Scientist: The target is the transcriptional activator HlyU from Ruegeria, or possibly one domain of it: MSLFSKLFGGGEKSELEPVSYRGFEIYPDLMPEGGKYRLLARIEKTIDGDRKAHTVIRADVFETRDQGESFSIAKAKQMIDEQGERIFD

The starting design is a 91-residue minibinder: SNLSREELVSIILASMRDTYKELGMADKYEEFLEEALRKSKGEPQFSLIEYALKLIAKKGFAKPFLKIILKKLPEKDREDFKREFEAFLAQ

Here is the predicted structure of the unmutated complex.
Amino acid sequence: MSLFSKLFGGGEKSELEPVSYRGFEIYPDLMPEGGKYRLLARIEKTIDGDRKAHTVIRADVFETRDQGESFSIAKAKQMIDEQGERIFD
Amino acid sequence: SNLSREELVSIILASMRDTYKELGMADKYEEFLEEALRKSKGEPQFSLIEYALKLIAKKGFAKPFLKIILKKLPEKDREDFKREFEAFLAQ
């Protein structure tokens, strides 16, 4: 298997149990980066039968997955509180 | 190659970060990642990493990125990565 087929052959698959918040589902996906973990949060909700999604990536990096996951969830909740469903626009 | 997908992604992102740092553009790296993310929305068969690889080349940084990542990769993966990256950009 080529190196590049590893990158593209399944998409992003860091599937933790989602956190439910105000009808949204938060996936605290993280991107590995040189021995640390870069903040990435995927926020999803079903609206009128359509699955909507928004992904945020930030400058923050964390030494452990647990720290990154906690911060990603907190950041996602903050965005939901500020924007609601307009996060998908 | 004995590299997992996670290990390969980790090396790629660290190399992109270090490329921006060496160019004196460390403060622009977050913007670069956000741009790659936006471009990935319309092409669900591609990953964020794929768009980041295209974008770093579009920015004119392919050569310094390649120099940096070849030093980080295990020796046995260097030739394969260089060949595959160059082929990927030629598409």

Where do the two meet?

Colleague: The target's helical L3, F4, L7 and F8 form a hydrophobic patch against binder helices 1, 3 and 5. Binder helix 1 also follows target M31 through G34, while helix 2 crosses target strand residues R38, T55 and I57. All structures and outcomes here are computed, and none has been confirmed by experiment.

Scientist: Call the best design so far the template, beginning with this one. What do the binder replacements A14E, E34S and E84K do?

Colleague: Computed binding goes down sharply, so the template stays. In helix 5, E84 lies against target S2, L3 and F4 and hydrogen-bonds to the backbone of the last two. Lysine keeps only the F4 contact and cannot accept such bonds. Binder R5 also loses its hydrogen bonds to the target backbone. E14 in helix 1 settles against target G34, and position 34 in helix 2 still just grazes target I57. E84K is the likeliest cause, but it is not isolated.

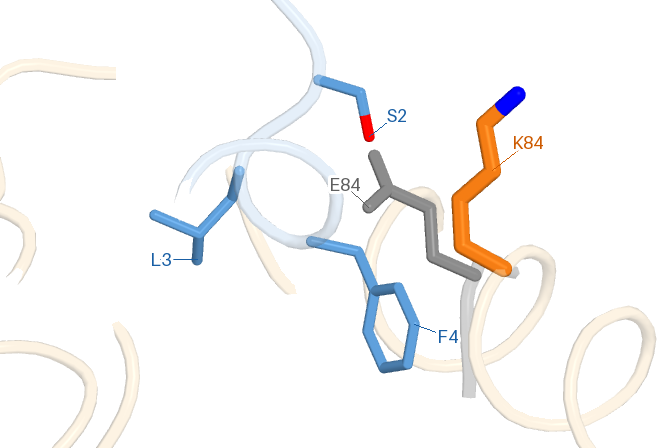
E84K beside target S2, L3 and F4, with the old side chain gray, the new one orange and target residues blue. The close-ups each come from a single predicted structure, whose polar contacts are dashed; a bond that most other predictions lack is treated as absent in the text.

Scientist: What about L13M, in helix 1?

Colleague: That design ranks better and becomes the template. Both side chains rest on target M31 and E33, so the contacts say little about why. Unbranched, flexible methionine may fit this strand surface more comfortably. Elsewhere, binder L37 reaches target I57, and binder R5 loses its hydrogen bond to target G11.

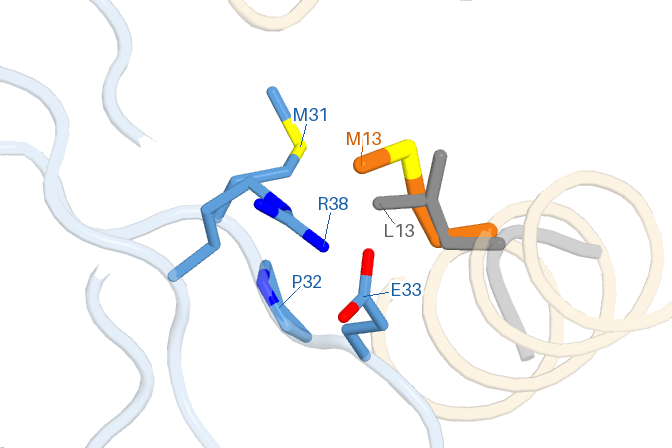
L13M with target M31, P32, E33 and R38.

Scientist: And M13E at the same position?

Colleague: It ranks far lower, and methionine is kept. M13 touches target M31 and E33, but the glutamate design cannot be placed reliably, so its contacts are unknown. A negative charge presumably suits neither that hydrophobic neighbor nor the acidic one.

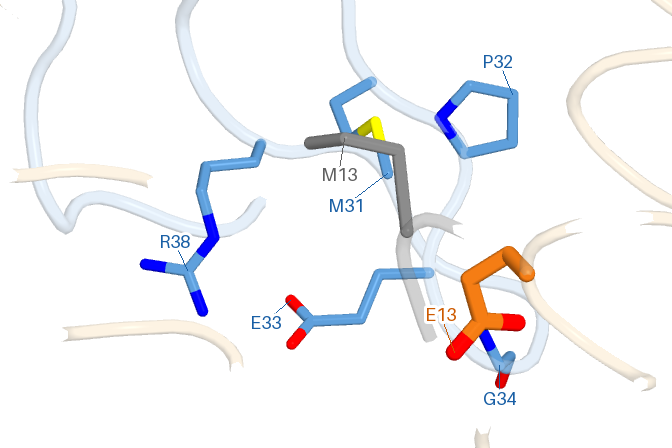
M13E with target M31, P32, E33, G34 and R38.

Scientist: How does S10G fare, a turn earlier in that helix?

Colleague: The design is predicted to bind more tightly, and G10 joins the template. Serine touches target P32 and hydrogen-bonds to the backbone of target G34 and G35. Glycine retains only the bond between its own backbone and that of G34. Meanwhile, binder E6 gains a hydrogen bond to target Y37, and binder E30 a salt bridge to target R38. Glycine usually costs helix stability, but here removing the side chain may let the helix seat better.

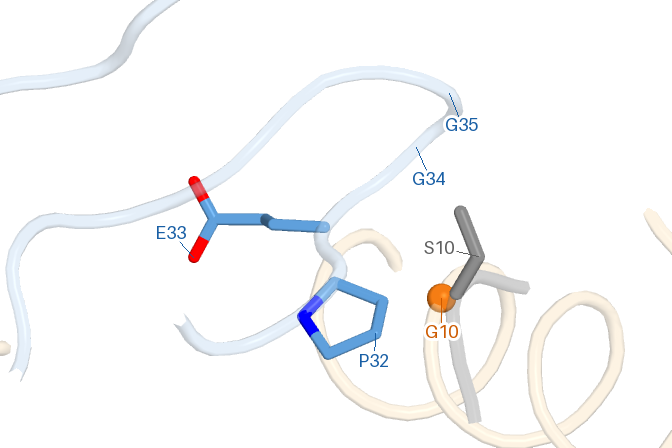
S10G next to target P32, E33, G34 and G35.

Scientist: What happens with F46P, E50Y and D80Q together?

Colleague: Computed binding is essentially unchanged, and so the template stands. In helix 3, position 46 trades target E12 for F8, and tyrosine at 50 meets target F8 as glutamate does. Q80 in helix 5 makes fuller contact with target L3. Binder G42 gains a backbone hydrogen bond to target T55, while binder L37 and P44 lose target I57 and T55, respectively. Gains and losses may cancel.

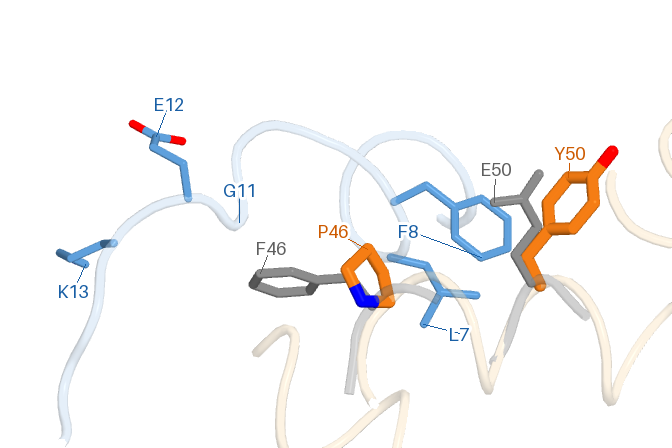
F46P and E50Y with target L7, F8, G11, E12 and K13.

Scientist: How does a design with V9L, E30W and F81L compare?

Colleague: It ranks much lower than the template, and none of the three is carried forward. In helix 1, L9 adds target L7 and M31 to valine's contact with P32. In helix 2, W30 spreads over target I57, R58 and A59 but gives up glutamate's salt bridge to target R38. L81 in helix 5 still covers target L3 and F4. Binder Y29 leaves target R38 for a hydrogen bond to target E33, and binder P44 loses target R42 and T55. The lost bridge or the added bulk at 9 and 30 may unsettle the fit, but no single replacement can be blamed.

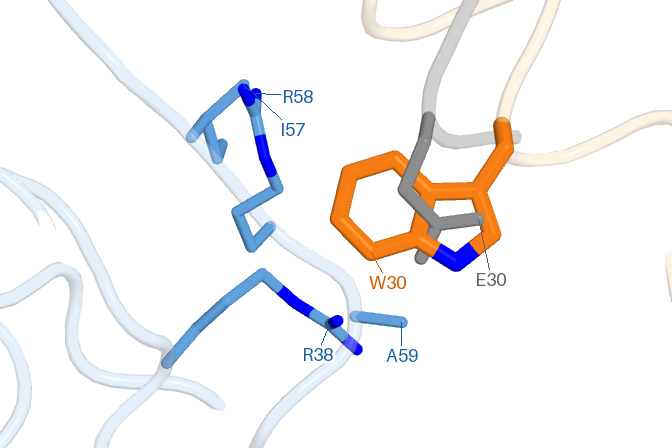
E30W with target R38, I57, R58 and A59.

Scientist: And F46L alone?

Colleague: This replacement is computed to be unfavorable and is dropped. Phenylalanine reaches target E12, whereas leucine finds no lasting partner, and binder P44 comes away from target R42 and T55. Those losses may explain it. The earlier design with F46P also gives up target E12, but its new contacts could compensate.

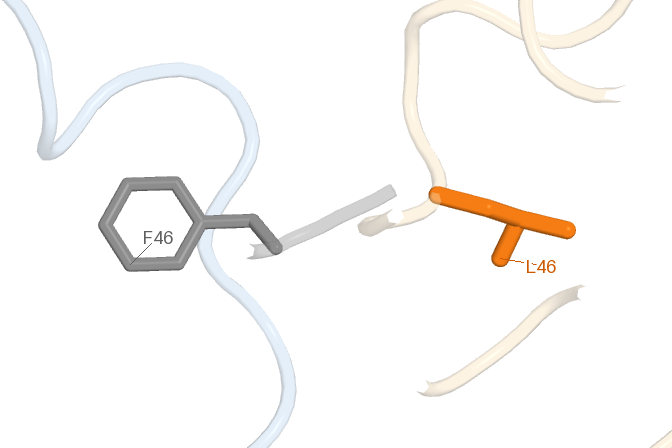
F46L with the old binder overlaid on the new pose and no target residue near enough to draw.

Scientist: What do M13L, F46H and E84Q do?

Colleague: The design is predicted to bind more weakly, leaving the template in place. L13 keeps target M31 but loses E33, and H46 gives up target E12 without a stable substitute. Q84 still touches target S2 and F4, but loses L3 and both backbone hydrogen bonds, although binder D80 picks up one to target L3. Neutral glutamine may suit the exposed backbone amides at the start of a helix less well than glutamate. Any of the three could contribute, and M13L undoes an earlier gain.

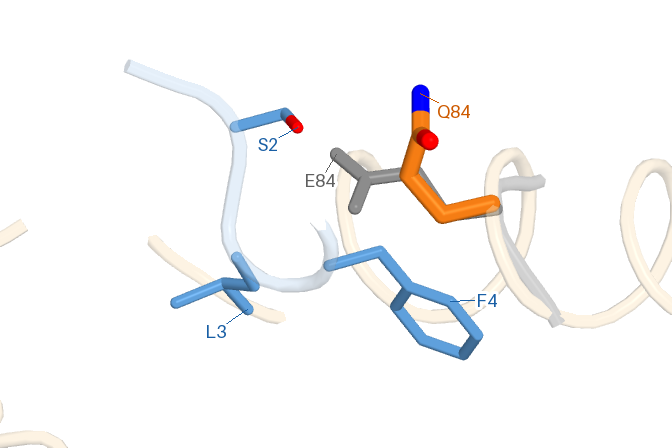
E84Q beside target S2, L3 and F4.

Scientist: What about D80Q by itself?

Colleague: It ranks about level, so D80 stays. Aspartate only brushes target L3, and the longer glutamine lies against it. That extra contact apparently adds little.

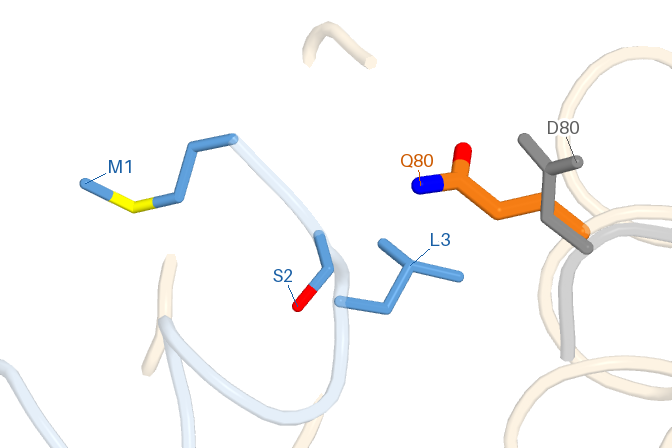
D80Q near target M1, S2 and L3.

Scientist: How about L37A, F46P and E50Y?

Colleague: Computed binding goes up, and all three enter the template. In helix 2, A37 keeps target T55 but releases I57. P46 leaves target E12 and only skims L7 and F8, while Y50 offers target F8 an aromatic neighbor in place of a charged one. Binder E34 gains a salt bridge to target R58, and binder G42 a backbone hydrogen bond to target R42. Binder E30 loses its bridge to target R38, and binder P44 leaves target R42 and T55. Since F46P and E50Y make little difference alongside D80Q, the smaller residue at 37 may be what helps, perhaps by letting helix 2 resettle. It is not tested alone, though.

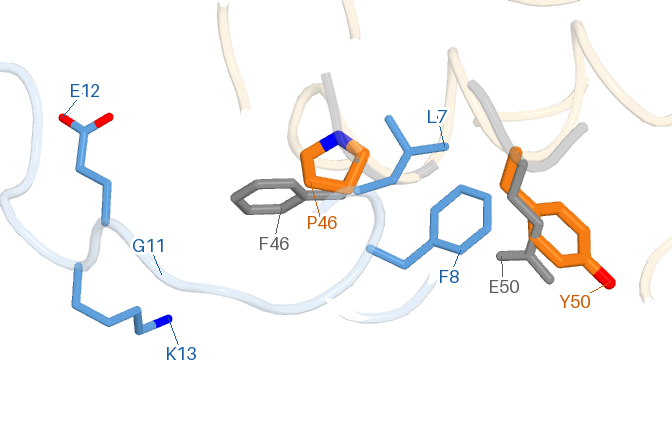
F46P and E50Y beside target L7, F8, G11, E12 and K13.

Scientist: What comes of R17P, L33M and E34R?

Colleague: The design ranks far worse and is set aside. Proline removes the salt bridge from binder R17 to target E33 and may distort helix 1. In helix 2, M33 keeps target I57 but loses R38. R34 puts a positive charge near target R58, where glutamate forms a salt bridge. Each is plausibly harmful, and their shares cannot be separated.

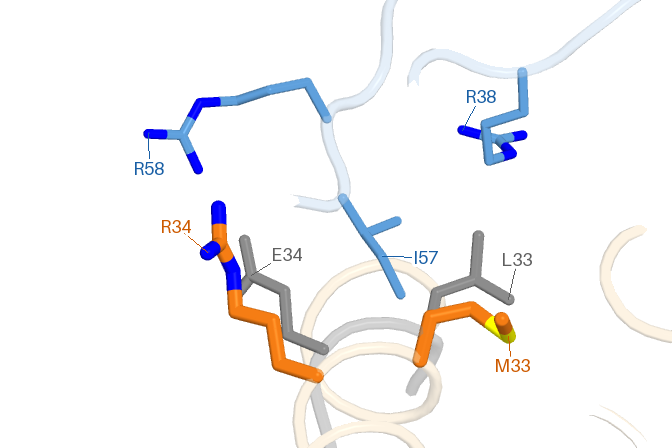
L33M and E34R with target R38, I57 and R58.

Scientist: And binder L3D, L33E and G42V?

Colleague: Together they are computed to be strongly unfavorable, and none is kept. No dependable placement emerges, so only the template's contacts offer clues. Binder loop residues L3 and G42 make backbone hydrogen bonds to target K6 and R42, respectively, and binder L33 sits against target R38 and I57. Glutamate would bring charge beside that isoleucine, and valine may disturb a loop shape that glycine allows.

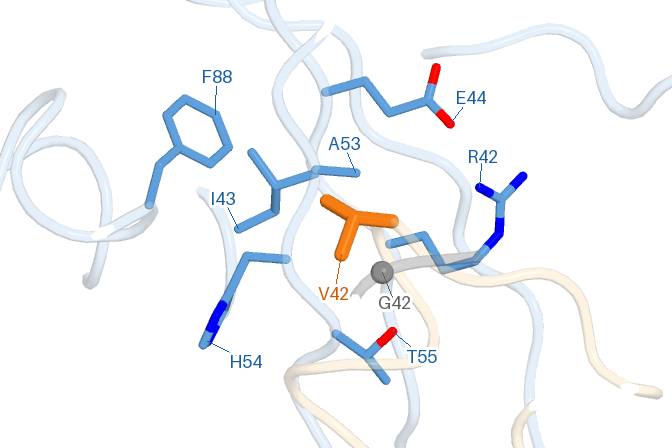
G42V overlaid on the earlier design's pose, with target R42, I43, E44, A53, H54, T55 and F88.

Scientist: What does L48V do in helix 3?

Colleague: Computed binding holds about steady, and the template keeps leucine. Either side chain reaches target M31, suggesting that a smaller hydrophobic residue suffices. Binder G42 loses its bond to target R42 at no evident cost.

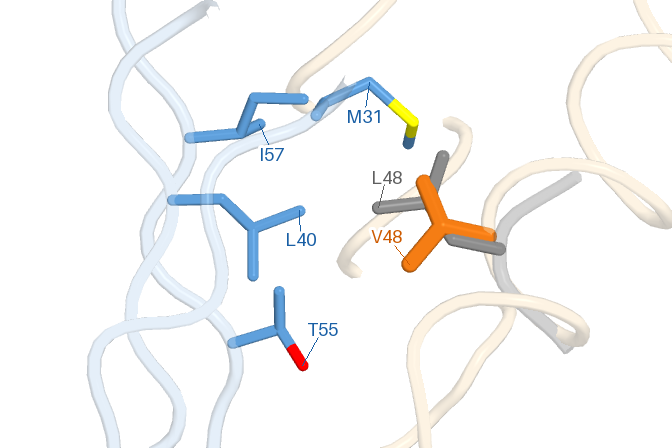
L48V among target M31, L40, T55 and I57.

Scientist: And P44K, in the loop before that helix?

Colleague: The ranking hardly moves, so P44 remains. Proline only grazes target R42, and lysine is similarly loose against target K13 and R42. The binder's G42 bond again disappears. Position 44 seems peripheral in this template.

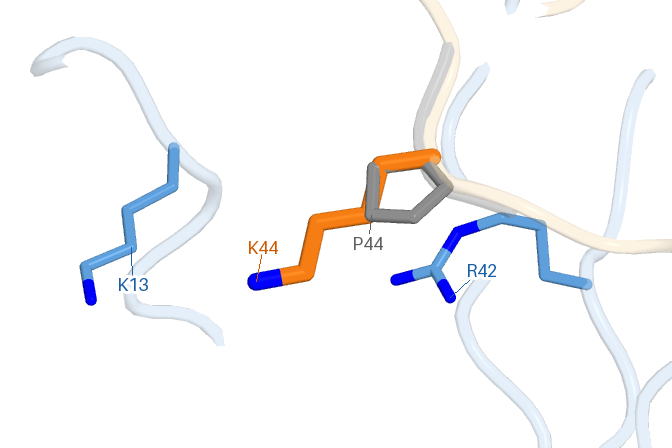
P44K near target K13 and R42.

Scientist: How does F81M fare in helix 5?

Colleague: It is computed to be roughly neutral and is not adopted. Methionine covers target L3 and F4 as phenylalanine does, and binder D80 gains contact with target L3. Hydrophobic bulk seems to matter more here than an aromatic ring.

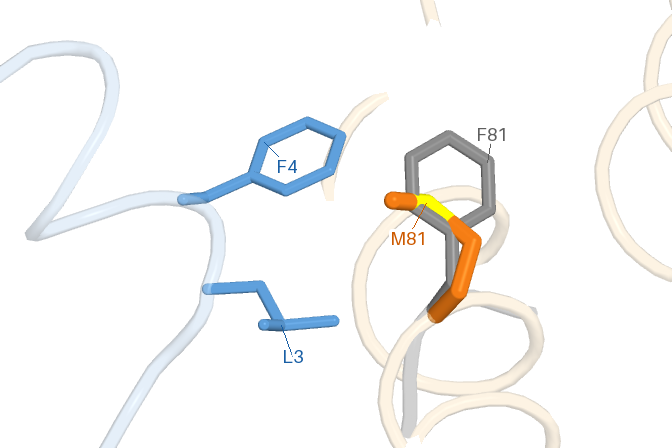
F81M against target L3 and F4.

Scientist: What about S4W, L33D and Y50G?

Colleague: The design is predicted to bind much more weakly, so the template stays. Loop position 4 scarcely meets target K6 with either side chain. D33 still touches target I57 and forms a salt bridge with target R38, but binder E34 loses its bridge to target R58, and binder R17 ends up near the like charge of target R38. G50 gives up most of the contact with target F8. Charge beside target I57 and lost cover for F8 could outweigh the new bridge, though neither is isolated.

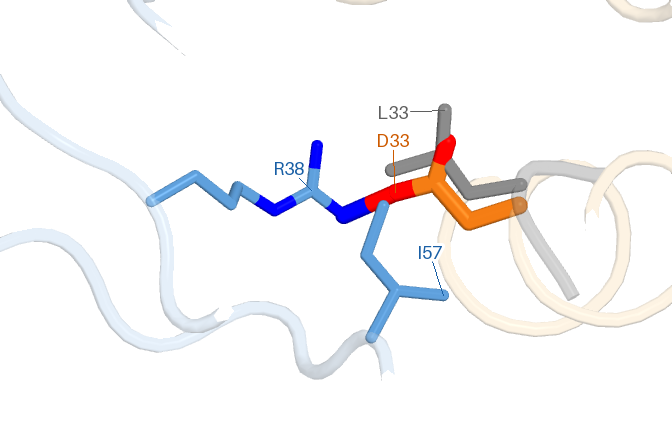
L33D with target R38 and I57.

Scientist: Which design is best overall?

Colleague: The one carrying S10G, L13M, L37A, F46P and E50Y. It ranks far higher than the start, and its interface is predicted with confidence. Its sequence is: SNLSREELVGIIMASMRDTYKELGMADKYEEFLEEAARKSKGEPQPSLIYYALKLIAKKGFAKPFLKIILKKLPEKDREDFKREFEAFLAQ

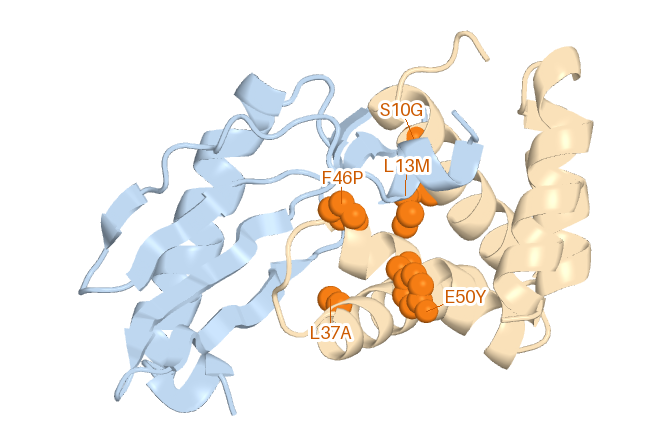
The whole final complex, with the target pale blue, the binder pale orange and side chains that differ from the start as orange spheres.

Scientist: What does this target want from a binder?

Colleague: The predictions favor hydrophobic cover for target L3, F4, L7 and F8, supplied by binder L8, I12, I49, Y50, L53, F81, F85 and F88, with glutamate at 84 bonding to the target backbone. In binder helix 1, they favor glycine at 10 and methionine at 13, the two gains shown by single replacements. In helix 2, the best design has leucine at 33 and a small alanine at 37. Binder E6, R17 and E34 offer opposite charges to target R65, E33 and R58. Binder positions 44, 48, 80 and 81 tolerate the single replacements tried.

The predictions argue against glutamate at binder position 13 and leucine at 46. Less certainly, because these come in combinations, they also disfavor acids at 33, lysine or glutamine at 84, added bulk at 9 and 30, proline at 17, arginine at 34, valine at 42 and glycine at 50.